# A helical minibinder against a WH1 domain

A tryptophan marks the binding site on this target, a WH1 domain-containing protein. It stands on a β-strand among other aromatic side chains, with a loop and several basic residues nearby.

Target sequence: MSETSICQARATVMLYDDANKKWVPSGNGPQVFSRVHIYHNPSNNTFRVVGRKIQQDQQVVINCPIAKGLKYNQATASFHQWRDMRQVWGLNFGSKEDAMLFANGMHHALEVLEGTASVGTAGPRPVNNGPSAEELEQQRR

Starting minibinder, 67 residues: SKIQEEFDQMTLDPLKQNAEEAKREGRVSKVVVENMEYFIANSKLPGIVREVRKLLKEVRAVWAAQQ

Here is the predicted structure of the unmutated complex.
Amino acid sequence: MSETSICQARATVMLYDDANKKWVPSGNGPQVFSRVHIYHNPSNNTFRVVGRKIQQDQQVVINCPIAKGLKYNQATASFHQWRDMRQVWGLNFGSKEDAMLFANGMHHALEVLEGTASVGTAGPRPVNNGPSAEELEQQRR
Amino acid sequence: SKIQEEFDQMTLDPLKQNAEEAKREGRVSKVVVENMEYFIANSKLPGIVREVRKLLKEVRAVWAAQQ
């Protein structure tokens, strides 16, 4: 298995429109809840945020790699935000419990990424954790 | 920091939207009030905090009226 979900939470996924100083929903159509995961790829020790709408077309509304050094901002108990090289992402969580769960997962991912910075690709040699990265990449997107 | 100041500025929009919705619908959840209180307690930008205090006053009026 090339990727496993280390947490999931329900949130509406938002992008910041800097020109208009407003948050807008990611994806097409109305603002609806998505199930948002943090996926871990143990083959290369990477993480990404992937979210799909819970209902309707189940559109992928976020697929964002988690870079080392990402600043994750808990702006309120139920609204968190961060930036990547292209966009500023926001998650409007359905509950404070989901927000805390996701923040814990993000901090874990960032902690792991920080611990592997000096070792690069020569990280520990764990026992096989499941199907190969190639097999999971074909199933996951 | 400068990044945190940018984030605080970006947070103003969802808080404004919460206040607008509260006034339009005549109701507001306790979470909305708590989020504004949390923001005021933690932001170091006095101009933004002043704006959120105005929003908090509006949503507290809605909250009180629905009780």

The binder lays its first helix across that tryptophan, Trp23, while its second helix reaches the target loop around Thr76. Nothing here is measured: both the structures and the effects of the edits are computed predictions. Each step edits the best design so far, initially the starting sequence.

## The patch around target Gln81 and Trp82

We begin with Phe7Asp, in the binder's first helix, where the phenylalanine rests against target Asn73, Gln81 and Trp82. The edit lowers predicted affinity and is set aside. The aspartate finds a salt bridge to target Arg83 but gives up the ring's packing, and the charge pair apparently cannot repay that loss.

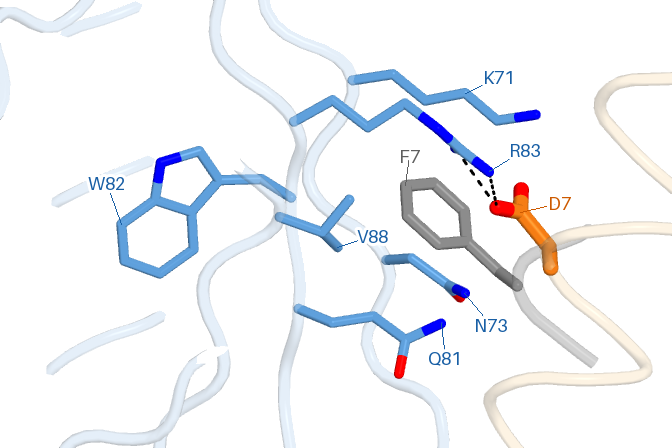
Phe7Asp near target Asn73, Gln81, Trp82 and Arg83, with the old side chain gray, the new one orange and target residues blue. Here and below, any dashes link polar atoms that lie close in one sampled model; the text follows the consensus of the predictions, so the two can differ.

Phe7His puts a different ring against the same three residues. Per the model, binding moves sharply downward, so phenylalanine stays. The variant has no reliable placement on the target; my guess is that a smaller, more polar ring covers this patch poorly.

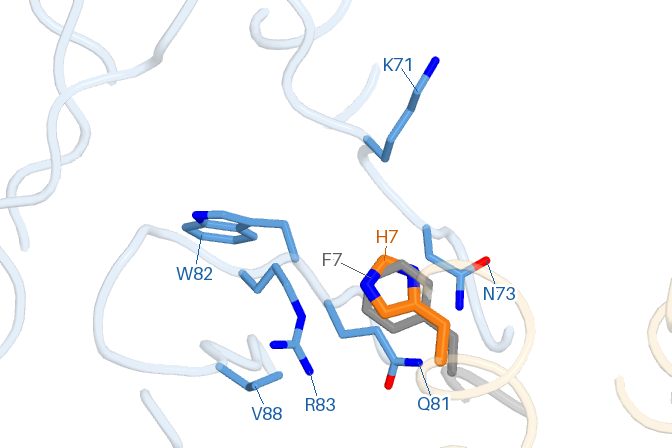
Phe7His beside target Asn73, Gln81 and Trp82.

## Along the first helix, around target Trp23

Asp13Glu lengthens a binder side chain that lies against target Lys22 and Trp23, forming a salt bridge with the lysine and a hydrogen bond to the tryptophan's backbone. The prediction marks this edit as affinity-reducing, and it is dropped.

Glu13 loses those contacts and only grazes target Lys21. Elsewhere, binder Phe7 gains target Lys71, binder Tyr38 gains target Ala75, and binder Pro14 leaves target Phe79. Since the charge is unchanged, aspartate's shorter reach probably matters.

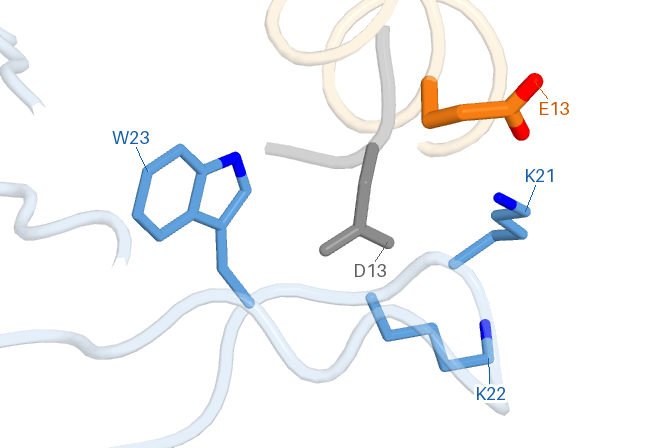
Asp13Glu with target Lys21, Lys22 and Trp23.

Thr11Lys replaces a binder threonine that touches target Ala75 and hydrogen-bonds to target Gln81. Its computed affinity trails that of the best design so far by a wide margin, so Thr11 remains. No dependable complex emerges, but a long, charged chain plausibly fits badly where a short hydroxyl-bearing one sat.

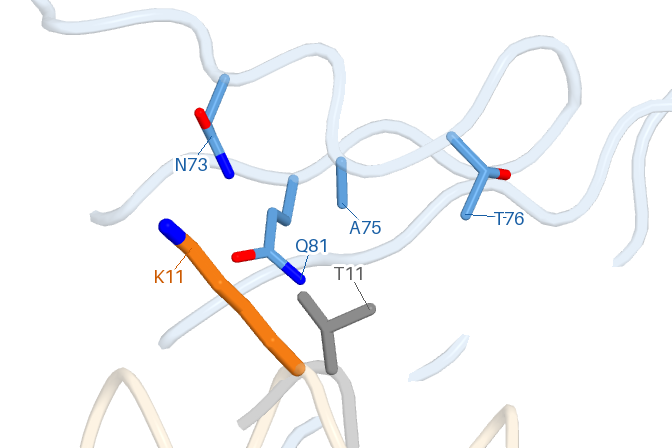
Thr11Lys laid onto the earlier design's pose, near target Ala75 and Gln81.

Next comes Met10Glu. The binder's methionine nestles among target Tyr16, Trp23 and Val88, and its backbone hydrogen-bonds to Trp23. What the edit does to modelled binding is weaken it greatly, and it is discarded. The binder's position becomes uncertain, perhaps because burying a carboxylate among these largely nonpolar groups is costly.

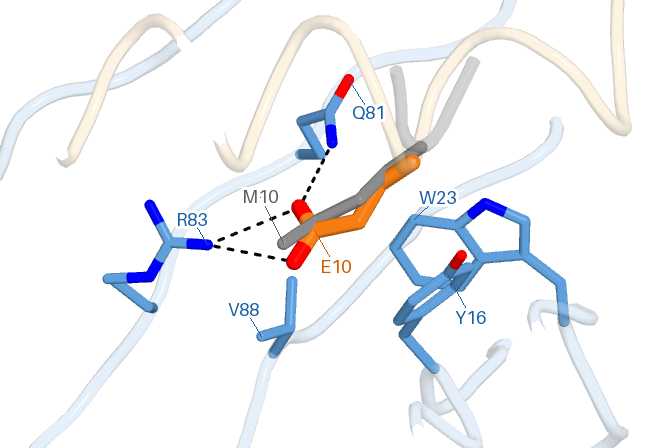
Met10Glu among target Tyr16, Trp23 and Val88.

Met10Leu offers the same pocket a hydrophobic side chain of similar size. It cuts predicted affinity steeply and is not kept. There is no trustworthy structure to inspect, but hydrophobicity alone seems insufficient: leucine branches where methionine is slim and flexible.

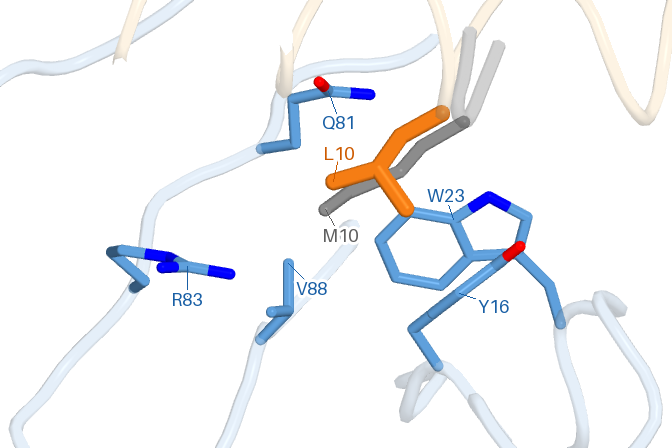
Met10Leu with target Tyr16, Trp23 and Val88.

Met10Phe brings an aromatic ring to the methionine's place beside target Tyr16 and Trp23. In the model, binding falls far below that of the best design so far, which keeps Met10. Again the placement is unresolved. Together, these replacements suggest a pocket that suits a nonpolar, unbranched chain.

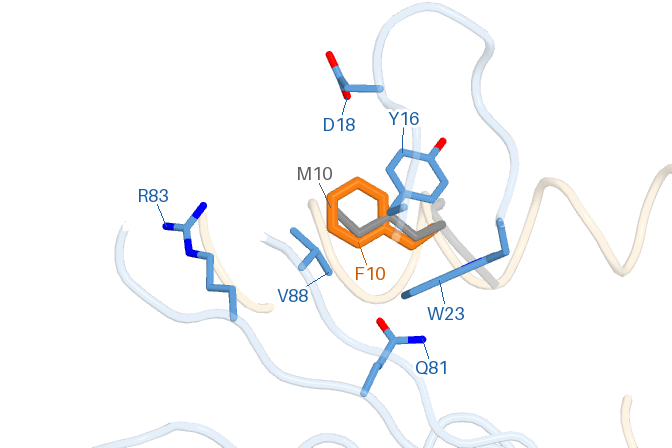
Met10Phe near target Tyr16, Asp18, Trp23 and Val88.

## The target's Ala75 loop and Lys22 edge

In the binder's second helix, Phe39Asp changes a residue that only brushes target Ala75. The edit is predicted to be strongly affinity-reducing and is left behind. The model cannot settle on a bound arrangement, which so slight a contact does not explain. The ring may instead support the binder's own fold.

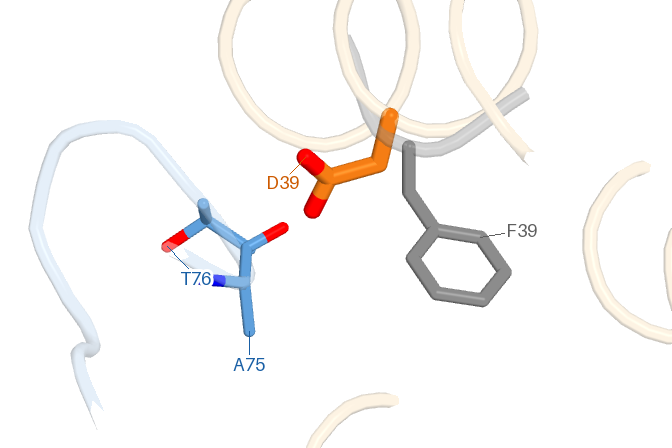
Phe39Asp superimposed on the earlier design's pose, beside target Ala75 and Thr76.

Back on the first helix, Asp13Phe exchanges the aspartate's polar links to target Lys22 and Trp23 for a ring. The expected affinity falls far short of that of the best design so far, so aspartate stays. The complex is too uncertain to read, though a phenyl group could supply neither the salt bridge nor the hydrogen bond.

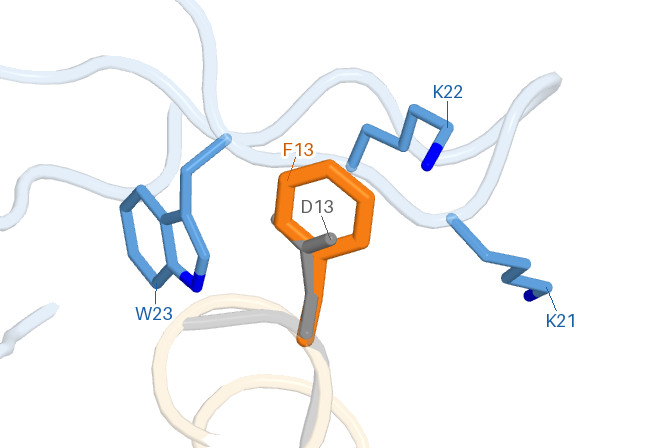
Asp13Phe laid onto the earlier design's pose, with target Lys21, Lys22 and Trp23.

Thr11His places another hydrogen-bonding residue where the binder's threonine meets target Ala75 and Gln81. This weakens predicted binding severely and is not carried forward. As with lysine, no convincing placement appears, which suggests there is room here only for something small.

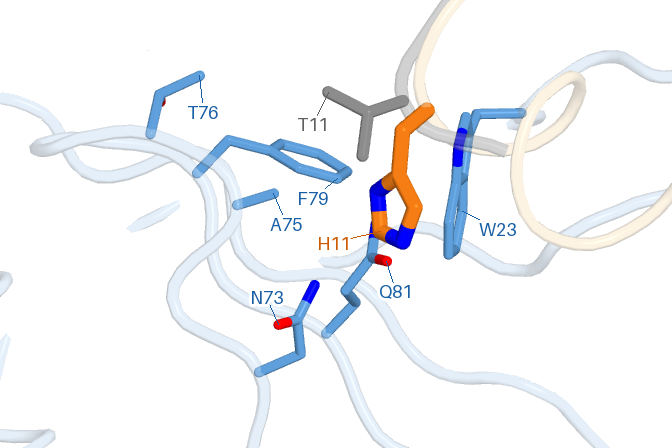
Thr11His overlaid on the earlier design's pose, among target Ala75, Phe79 and Gln81.

Asn35His alters a second-helix residue that leans on target Thr76 and hydrogen-bonds to target Ser78. The edit leaves computed affinity about unchanged, and Asn35 is retained. Histidine still touches Thr76, and now contacts target Ala77 and bonds to its backbone. One hydrogen bond to the loop seems to substitute for another.

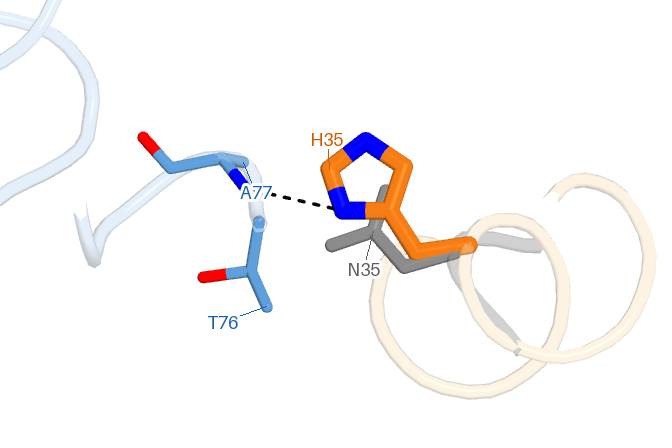
Asn35His by target Thr76 and Ala77, with the old binder laid onto the new pose.

Asp13Trp puts a bulky indole where the binder's aspartate engages target Lys22 and Trp23. Per the model, binding moves downward, and the edit is dropped. The indole lies against target Met14, Lys22 and Trp23, while binder Gln4 and Phe7 both pick up target Lys71. That packing may explain why it fares less badly than phenylalanine, but the aspartate's salt bridge and hydrogen bond are gone.

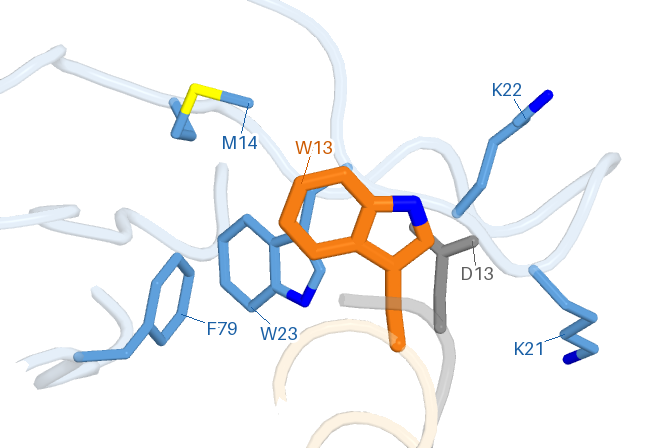
Asp13Trp with target Met14, Lys22 and Trp23.

Leu15Met changes a first-helix residue in glancing contact with target Thr76. The prediction classes it as affinity-reducing, so leucine remains. Methionine makes the same marginal contact, and the interface offers no clear explanation.

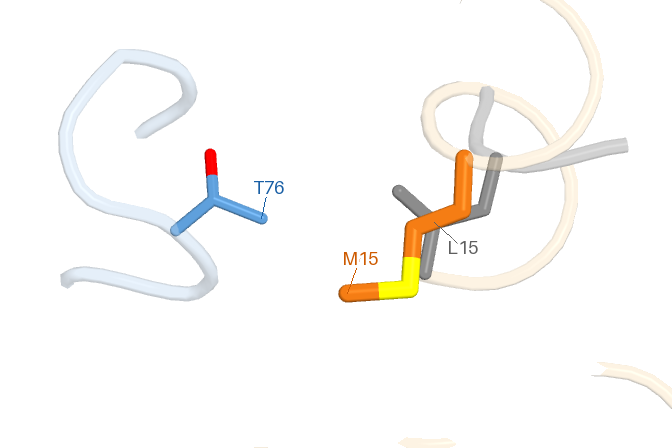
Leu15Met beside target Thr76.

## The first helix at target Lys71, Phe79 and Arg83

Ile3Glu sits near the binder's N-terminus, where the isoleucine scarcely reaches target Lys71. Its predicted affinity exceeds that of the best design so far, and Glu3 is carried forward.

The glutamate settles against Lys71, where opposite charges probably help, although no salt bridge is modelled. Binder Phe7 also gains Lys71, binder Tyr38 gains target Ala75, and binder Pro14 loses target Phe79. The same shifts accompany Asp13Glu, so they are unlikely to explain the gain by themselves.

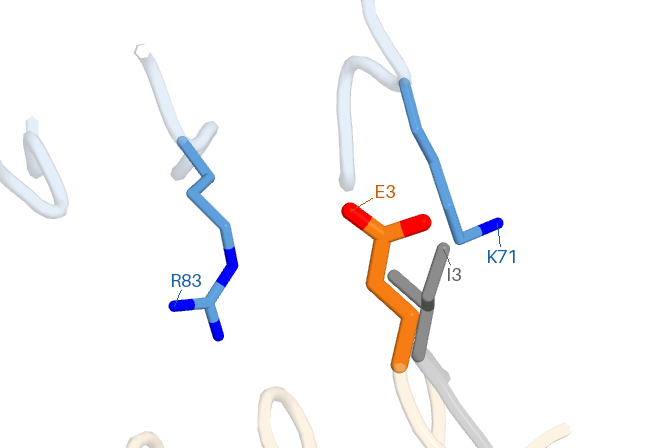
Ile3Glu with target Lys71 and Arg83.

On this background comes Pro14Phe, at a binder proline that now touches only target Trp23. What the edit does to predicted binding is strengthen it greatly, and it joins Glu3 in the best design so far.

The new ring contacts target Trp23, Phe79 and Asn92. Its neighbour, binder Asp13, releases target Lys22 and the Trp23 backbone, instead touching target Lys21 and Tyr16 and hydrogen-bonding to the tyrosine. Fuller aromatic packing is a likely cause, and removing a proline may also let the helix relax; this step cannot separate the two.

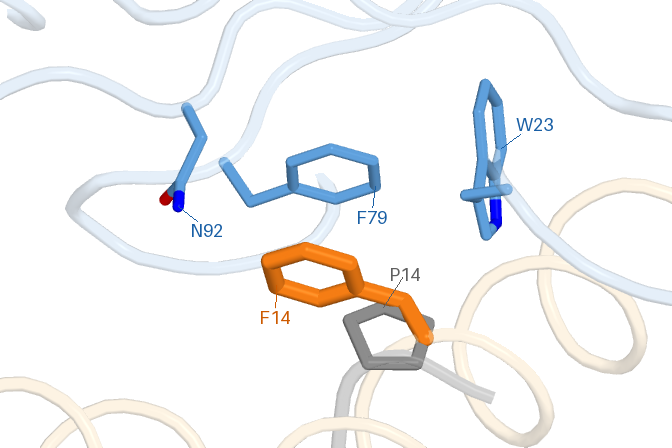
Pro14Phe among target Trp23, Phe79 and Asn92.

Glu6Arg reverses the charge of a binder residue that forms a salt bridge with target Arg83. Modelled affinity stays about the same, and Glu6 is kept. The arginine sits close to Arg83 despite their like charges, so I infer that the original bridge contributes little, perhaps because water screens it.

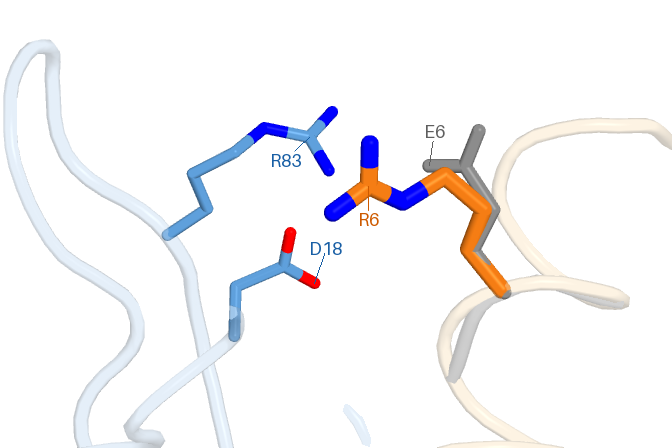
Glu6Arg near target Asp18 and Arg83.

## What this surface asks of a binder

The best design overall carries Ile3Glu and Pro14Phe. It is predicted to bind far better than the start, with a confidently modelled interface in which binder Gln17 lies against target Lys22 and Trp23 and hydrogen-bonds to the tryptophan's backbone, as Asp13 does at the start.

Final sequence: SKEQEEFDQMTLDFLKQNAEEAKREGRVSKVVVENMEYFIANSKLPGIVREVRKLLKEVRAVWAAQQ

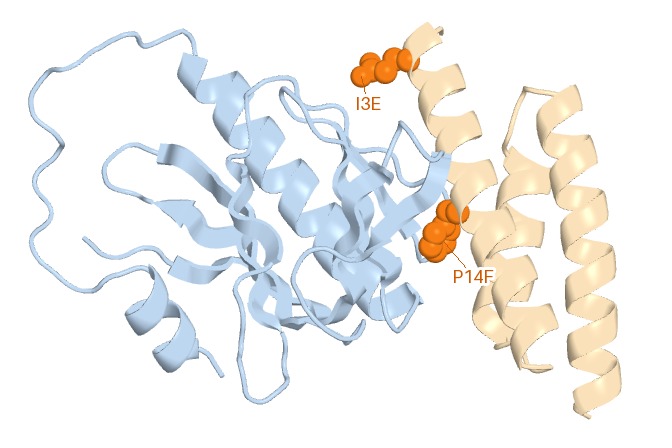
The whole final complex, with the target pale blue, the binder pale orange and the side chains changed by Ile3Glu and Pro14Phe as orange spheres.

The predictions favor an interface carried by the binder's first helix: phenylalanine at position 7 against target Asn73, Gln81 and Trp82; flexible methionine at 10 among target Tyr16, Trp23 and Val88; and phenylalanine rather than proline at 14 against target Trp23 and Phe79. Between these, they prefer short polar residues, threonine at 11 and aspartate at 13, although the alternatives there are all tested with Pro14 still present. Glutamate at 3 suits target Lys71.

Binder positions 6 and 35 each tolerate the one replacement tried. The predictions argue against smaller polar residues at 7, charged, branched or aromatic ones at 10, and extra bulk at 11 or 13. They also favor keeping binder Leu15 and Phe39, a reminder that a residue with little target contact is not necessarily free to change.